The target is an ACB domain-containing protein from flowering plants (Mesangiospermae): MGLKEEFEEHAEKAKTLPENTSNENKLILYGLYKQATVGPVNTARPGMFNMKDRAKWDAWKAVEGKSKDEAMSDYITKVKQLLEEAAAN

The starting design is a nanobody, numbered sequentially along its chain: QVQLQESGGGLVQPGGSLRLSCAASGTILDLDFMGWYRQAPGKERELVASIFGEDRIKYAESVEGRFTISRDNVKNTLYLQMNSLKPEDTAMYYCRDDFFFSWGQGTQVTVSS

Computed backbone of the complex, before any changes:
């Protein structure tokens, strides 16, 4: 299974994470997903009155130094970790 | 926390069309991680259509070719265009933020003669 196929598989699995998964972990996954699929941030940081979420943008900005392949690998690892933690509880 | 509100459901004859809307309120960056789900009486909730990222759109096999998911990021609204409706499409339809797992309240779609 190639890296992109494994990445897409785990993106589907992430939809099944428990609803009580922390916002911090959700934001980590968001940033890695955007870096993996889009690359570095390509929008201006949202202002406090915009309809867009500054926390999501900040999470994406935080990983802009990763290559797309690195972001895919880190995303897969993080989803696996969160799923294993959810299964242990 | 995002609040989601669906509208556009109703009673329609087979072969008819409806467009569902999901208004998102609160703080959101984009509508790139949204989905439409449905639940018929006595059945489990199932995915109908999703957007995940900029270009990744998925449809349930049963609706592919008939339903179209789309979004308007200016109006902060997710849409589901439903064409060629069949009685088996009868269900409560929900929108969901697939990244933060927030659900709307649902809108009823009923397809019958």

All three binding loops meet a largely helical surface. In CDR1, L29, D30, D32 and F33 gather around target Y30 and K34. In CDR2, F52 lies against target A11, K15 and Y33, while K58 pairs with target E12. In CDR3, F99, F100 and F101 surround target K26, with F101 reaching the target's L17–E19 loop. All structures and binding outcomes here are computed predictions, not experimental measurements.

What does D98S do in CDR3? It is disfavored by the calculation. D98 only grazes target K15, yet with serine the nanobody cannot be placed reliably. An acid near that lysine may matter more than so light a contact suggests.

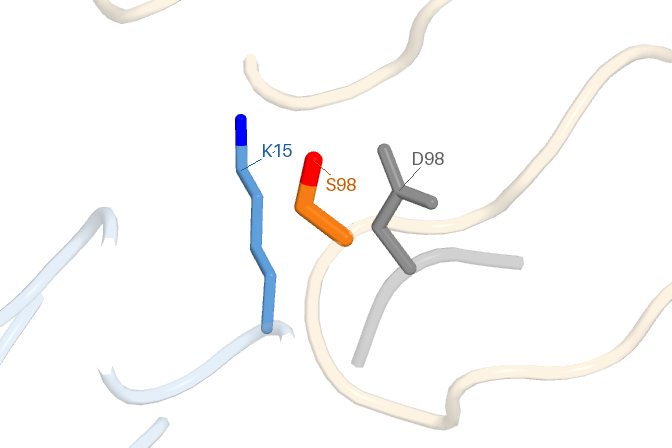
D98S beside target K15, with the old side chain gray, the new one orange and target residues blue. Only one of the repeated predictions is pictured each time, with dashes for its possible hydrogen bonds; the text goes by what most predictions agree on, which may be fewer bonds.

How do F33V, F100A and F101E fare together? The variant comes out behind in the prediction, and its position is uncertain. It gives up rings that cover target Y30, Y33, K26 and L27, and puts an acid where F101 meets target E19. Lost nonpolar surface and repulsion are both plausible causes.

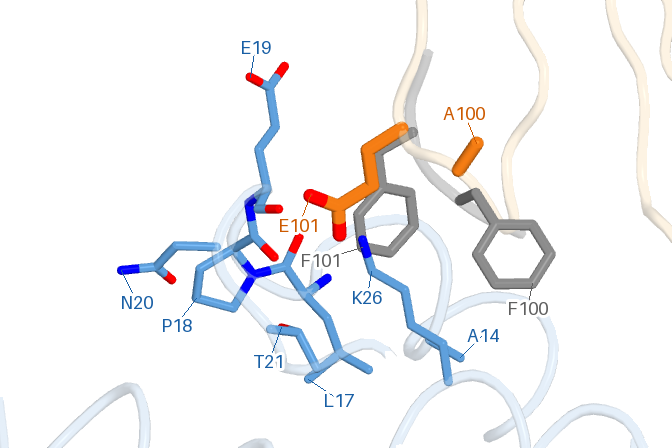
F101E and F100A, superimposed on the earlier design, near target L17, E19 and K26.

What about L29S in CDR1? The modelled interaction gets stronger, and this becomes the working design. Leucine rests against target Y30, D53, K56 and W57, whereas serine has no consistent partner here, so the contacts do not explain the gain.

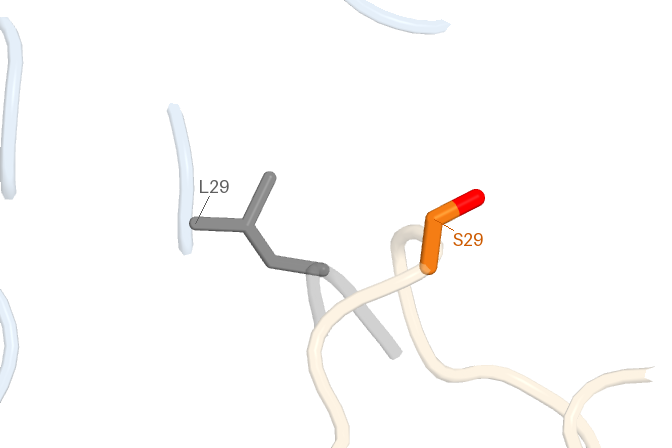
L29S in superimposed designs, with no target residue near enough to draw.

Where do D30Y, F52V and G53V lead? The variant ranks far lower, with no dependable binding mode. D30 offers a hydrogen bond to target Y30 and a salt bridge to target K34, and tyrosine lacks its charge. In CDR2, the valines remove a ring and add bulk beside target Y33. Any of these could be responsible.

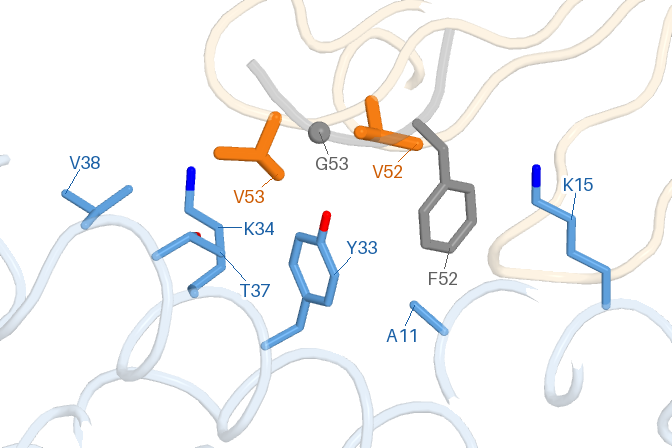
F52V and G53V near target A11, K15 and Y33.

How does the calculation treat F52Q, D98W and F101W? It strongly disfavors them and finds no convincing placement. All three original residues touch target K15. A polar amide and two large rings may suit the surroundings of that lysine poorly.

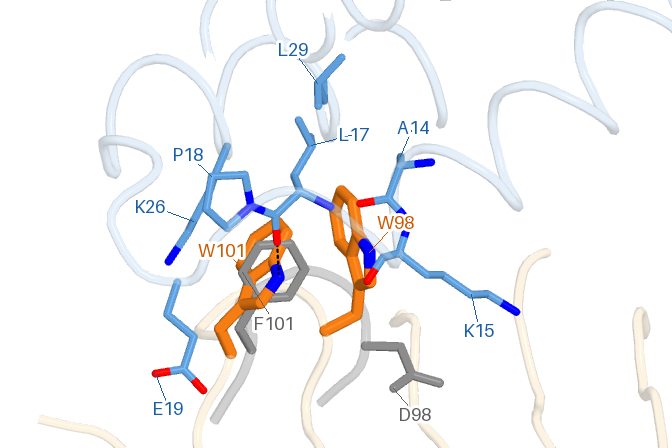
F101W and D98W near target K15, L17 and K26.

What follows from T27W, F52L, G53L and F101R? The modelled interaction gets much weaker, and the arrangement is unresolved. T27 and G53, which only brush the target, become bulky, and the ring at 52 goes. Arginine also brings positive charge to a site flanked by target K15 and K26, a possible but untested cause.

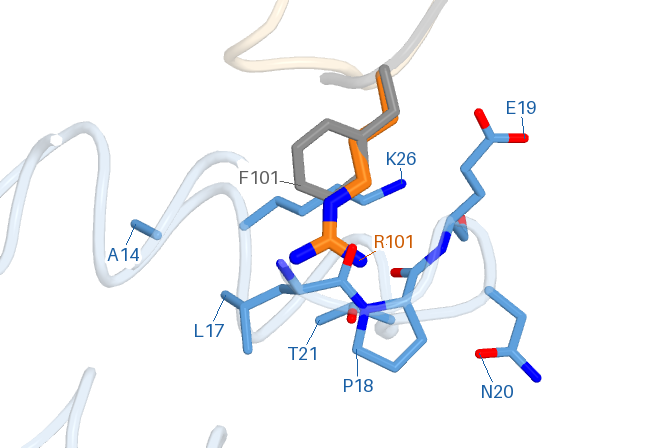
F101R, superimposed on the earlier design, near target L17, E19 and K26.

And F52L with G53V and F100V? This variant falls far behind in the prediction, without a trustworthy fit. F100 spans target K26, L27, Y30 and K56, probably too wide a patch for valine, though the CDR2 changes beside target Y33 may share the blame.

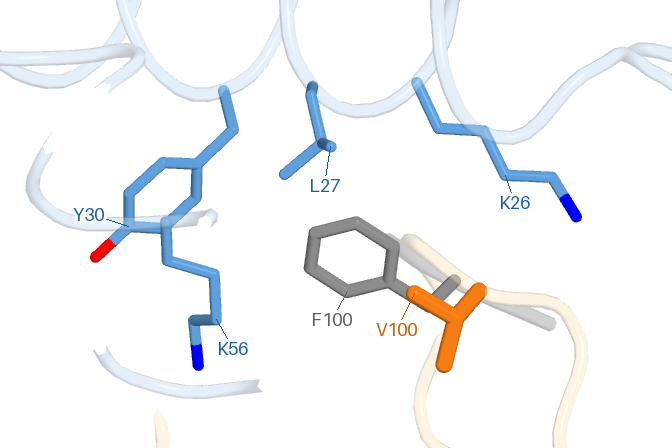
F100V, superimposed on the earlier design, among target K26, L27, Y30 and K56.

What is the effect of T27D, F52L, F99N and F101L? The set is predicted to be helpful and becomes the working design. D27 now touches target K52, a suitable neighbor for an acid. L52 and N99 cover less than the rings they replace, keeping target K15 and Y30 respectively. L101 retains target K15, L17, E19 and K26, and the nanobody's E54 gains target V38. Smaller side chains may let the loops seat better, but this variant cannot apportion the credit.

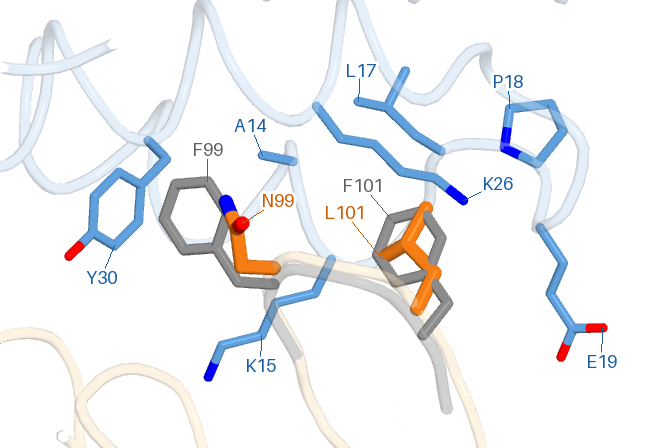
F101L and F99N near target K15, L17, K26 and Y30.

How do D27T, S29L, L52I and L101F compare? They rank much lower. Position 27 leaves target K52, and position 29 loses the hydrogen bonds that serine makes to target D53 in the working design. I52 adds target E12, but F101 misses target K15. The nanobody's D30 and F33 both lose target Y30, and fresh contacts elsewhere apparently fail to compensate.

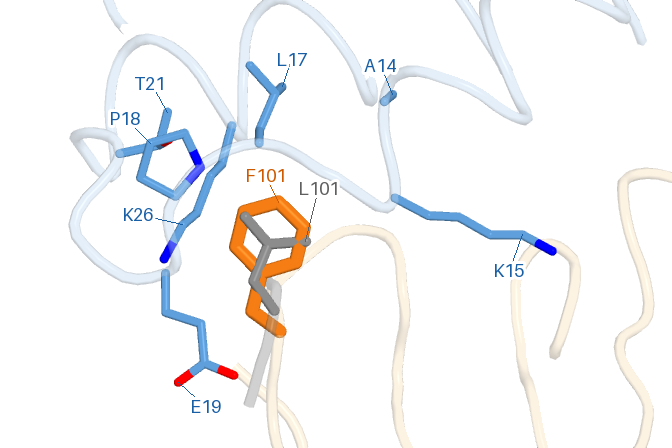
L101F near target K15, L17, E19 and K26.

What happens with D30H, F33M, E54Q and N99R? The prediction turns sharply against the variant, leaving its placement in doubt. D30 and E54 form salt bridges with target K56 and K34, while F33 and N99 touch target Y30. Removing two acids and adding arginine probably suits this lysine-rich face badly, and the lost ring may also count.

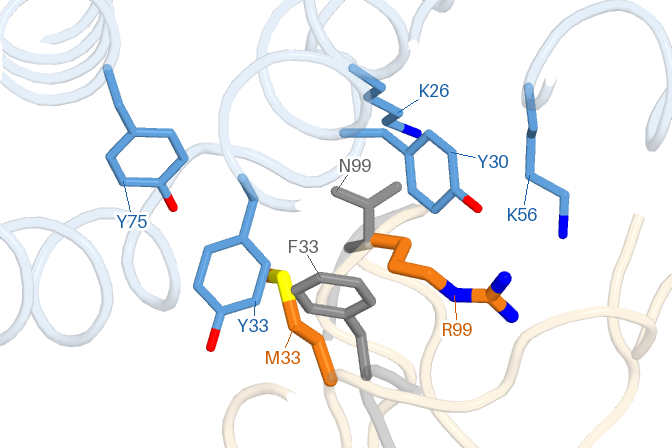
F33M and N99R near target Y30, Y33 and K56.

What does I28R do in CDR1? It is predicted to be harmless, ranking about level, and is not kept. Arginine, like isoleucine, merely skims target D53, so the opposite charges form no salt bridge. Elsewhere, the nanobody's D30 sits near that same acid, and its D98 loses the bridge to target K15.

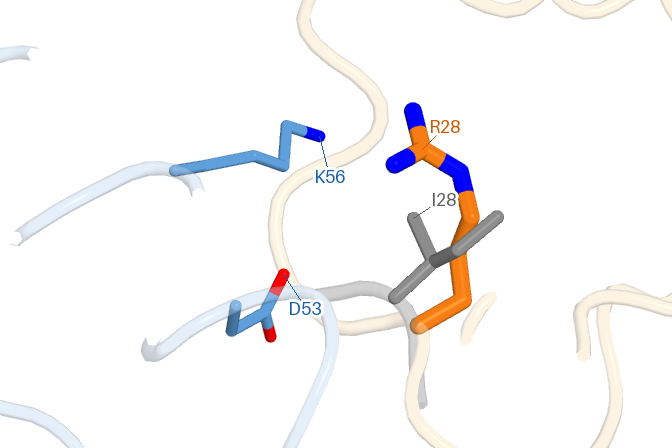
I28R near target D53 and K56.

What about L101F alone? The modelled interaction weakens greatly. Phenylalanine keeps target L17 and K26 but loses K15 and E19. CDR1 is disturbed too: S29 loses its hydrogen bonds to target D53, and D27 moves from target K52 toward that acid. In this design, leucine seems to fit the site better than a rigid ring.

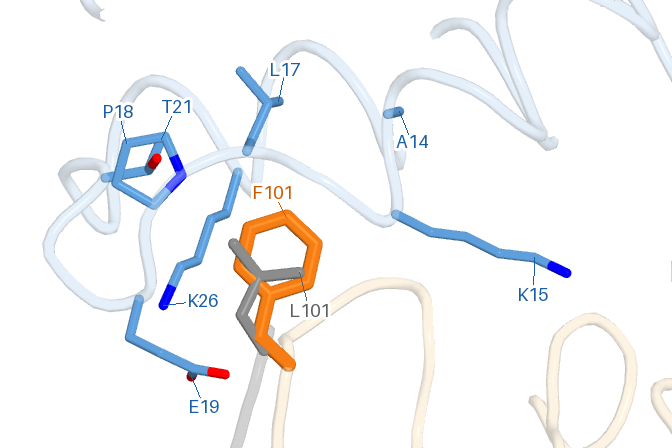
L101F beside target K15, L17, E19 and K26.

How do D27T, I28R and S29L fare together? They come out far ahead in the prediction and become the working design. The nanobody shifts, with T27 hydrogen bonding to target D53 and R28 making backbone hydrogen bonds to target D53 and K56. L29 has no lasting partner. L31 gains a backbone hydrogen bond to target Y33, while D32 gives up target K34 and takes over target Y30 and K56 from D30. Since I28R alone is neutral and the other two also appear in a losing variant, the benefit seems to depend on context.

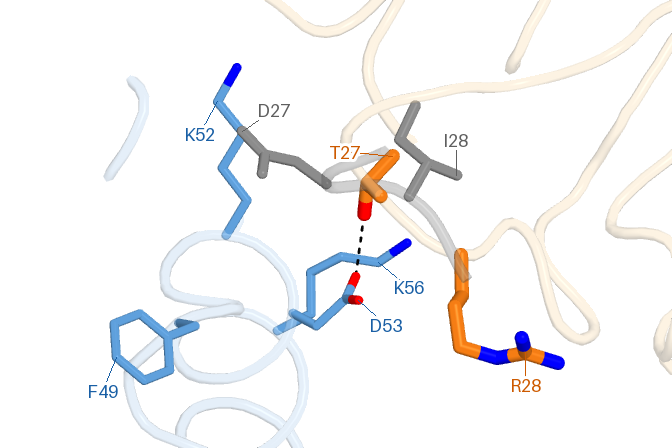
D27T and I28R near target K52, D53 and K56.

What comes of G26A, T27F and N99R? They are heavily disfavored by the calculation, with no clear docking position. G26 lies at the fringe near target K52, phenylalanine cannot reproduce T27's side-chain polarity beside target D53, and arginine may crowd N99's place against target Y30 and Y33.

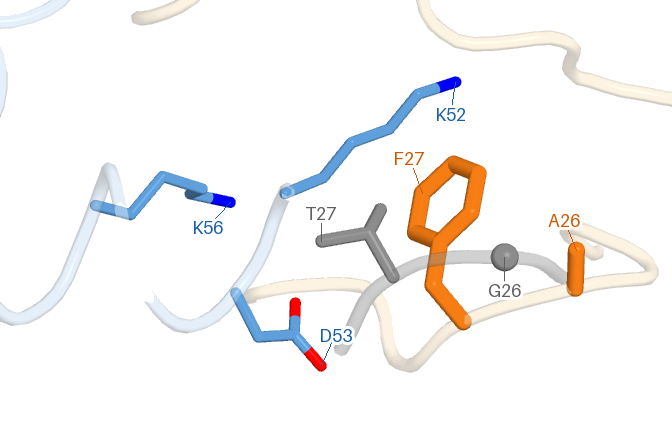
T27F and G26A near target K52, D53 and K56.

How does K58F in CDR2 rank? It ranks far lower. Lysine forms a salt bridge with target E12, whereas phenylalanine finds no regular contact. The nanobody shifts, and L31 and D32 lose their hydrogen bonds to target Y33 and Y30. The charge pair therefore appears to steady the wider interface.

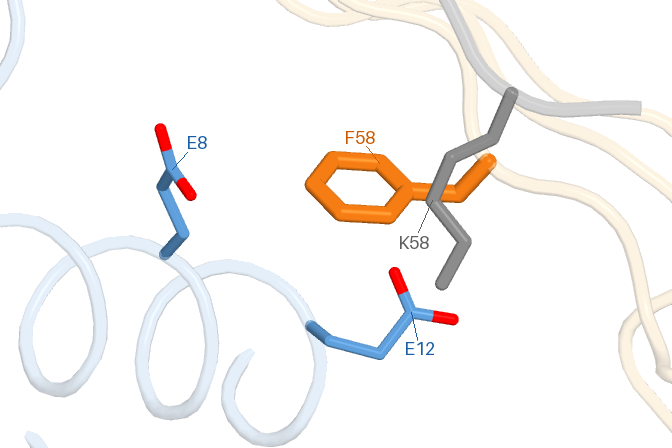
K58F near target E8 and E12.

Where do T27W, D32V and F33V leave the design? They are predicted to be very harmful, and no credible complex emerges. They replace T27, the partner of target D53, along with the acid that engages target Y30 and K56 and the ring against target A11, K15 and Y33. Valine probably supplies neither the charge nor the reach needed.

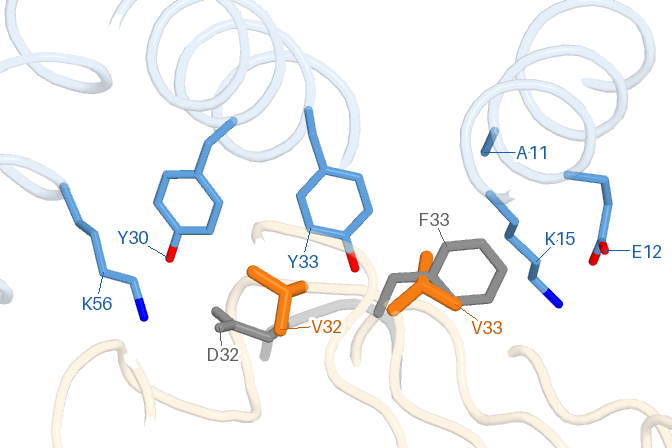
F33V and D32V, superimposed on the earlier design, near target K15, Y30, Y33 and K56.

What is the effect of L31I, S50L, L52V and F100Y? The modelled interaction becomes far weaker and its geometry uncertain. L31 and L52 both meet target Y33, S50 sits close to target E12 and K15, and F100 covers the patch around target L27. Altered branching, extra bulk or the added hydroxyl could each interfere, but the contacts single out none.

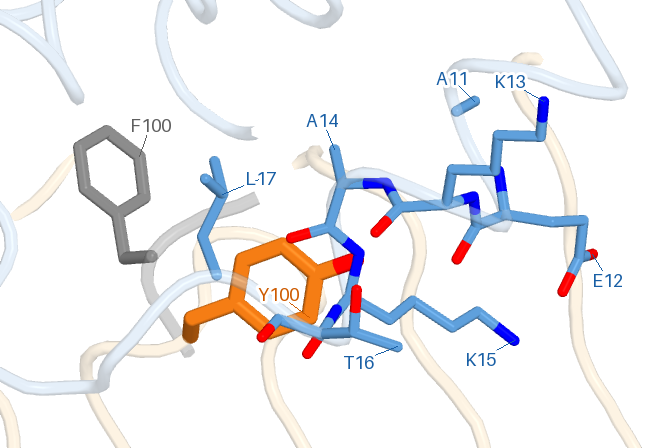
F100Y, superimposed on the earlier design, with target residues A11 to L17.

The best design overall comes from the D27T, I28R and S29L variant. It differs from the start by I28R, F52L, F99N and F101L, ranks far higher, and has a confidently predicted interface: QVQLQESGGGLVQPGGSLRLSCAASGTRLDLDFMGWYRQAPGKERELVASILGEDRIKYAESVEGRFTISRDNVKNTLYLQMNSLKPEDTAMYYCRDDNFLSWGQGTQVTVSS

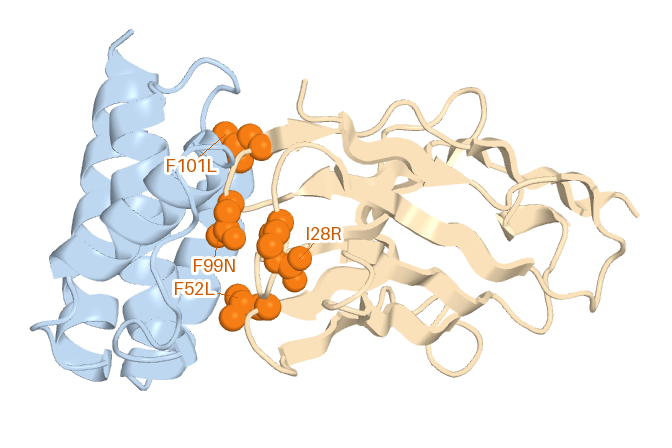
The final complex, with the target pale blue, the nanobody pale orange and side chains that differ from the start as orange spheres.

The predictions favor a binder that matches this target's charges while covering its tyrosines and the nonpolar stems of its lysines. Single changes give the clearest support: lysine at 58 for target E12, aspartate at 98 for target K15, and leucine rather than phenylalanine at 101, between target K15, L17, E19 and K26.

Other preferences rest on combined changes and final contacts. F33 and L52 meet target Y33, compact N99 touches both target tyrosines, Y30 and Y33, and F100 spans target K26, L27, Y30 and K56. T27 and R28 hydrogen bond with target D53, D32 pairs with target K56, and R56 with target E8. Position 29 needs no steady contact.

The predictions argue against breaking the charge pairs at 58 and 98. Less conclusively, they disfavor large rings at 27, valine or leucine in place of glycine at 53, arginine at 99, charge at 101, and smaller side chains at 33 or 100.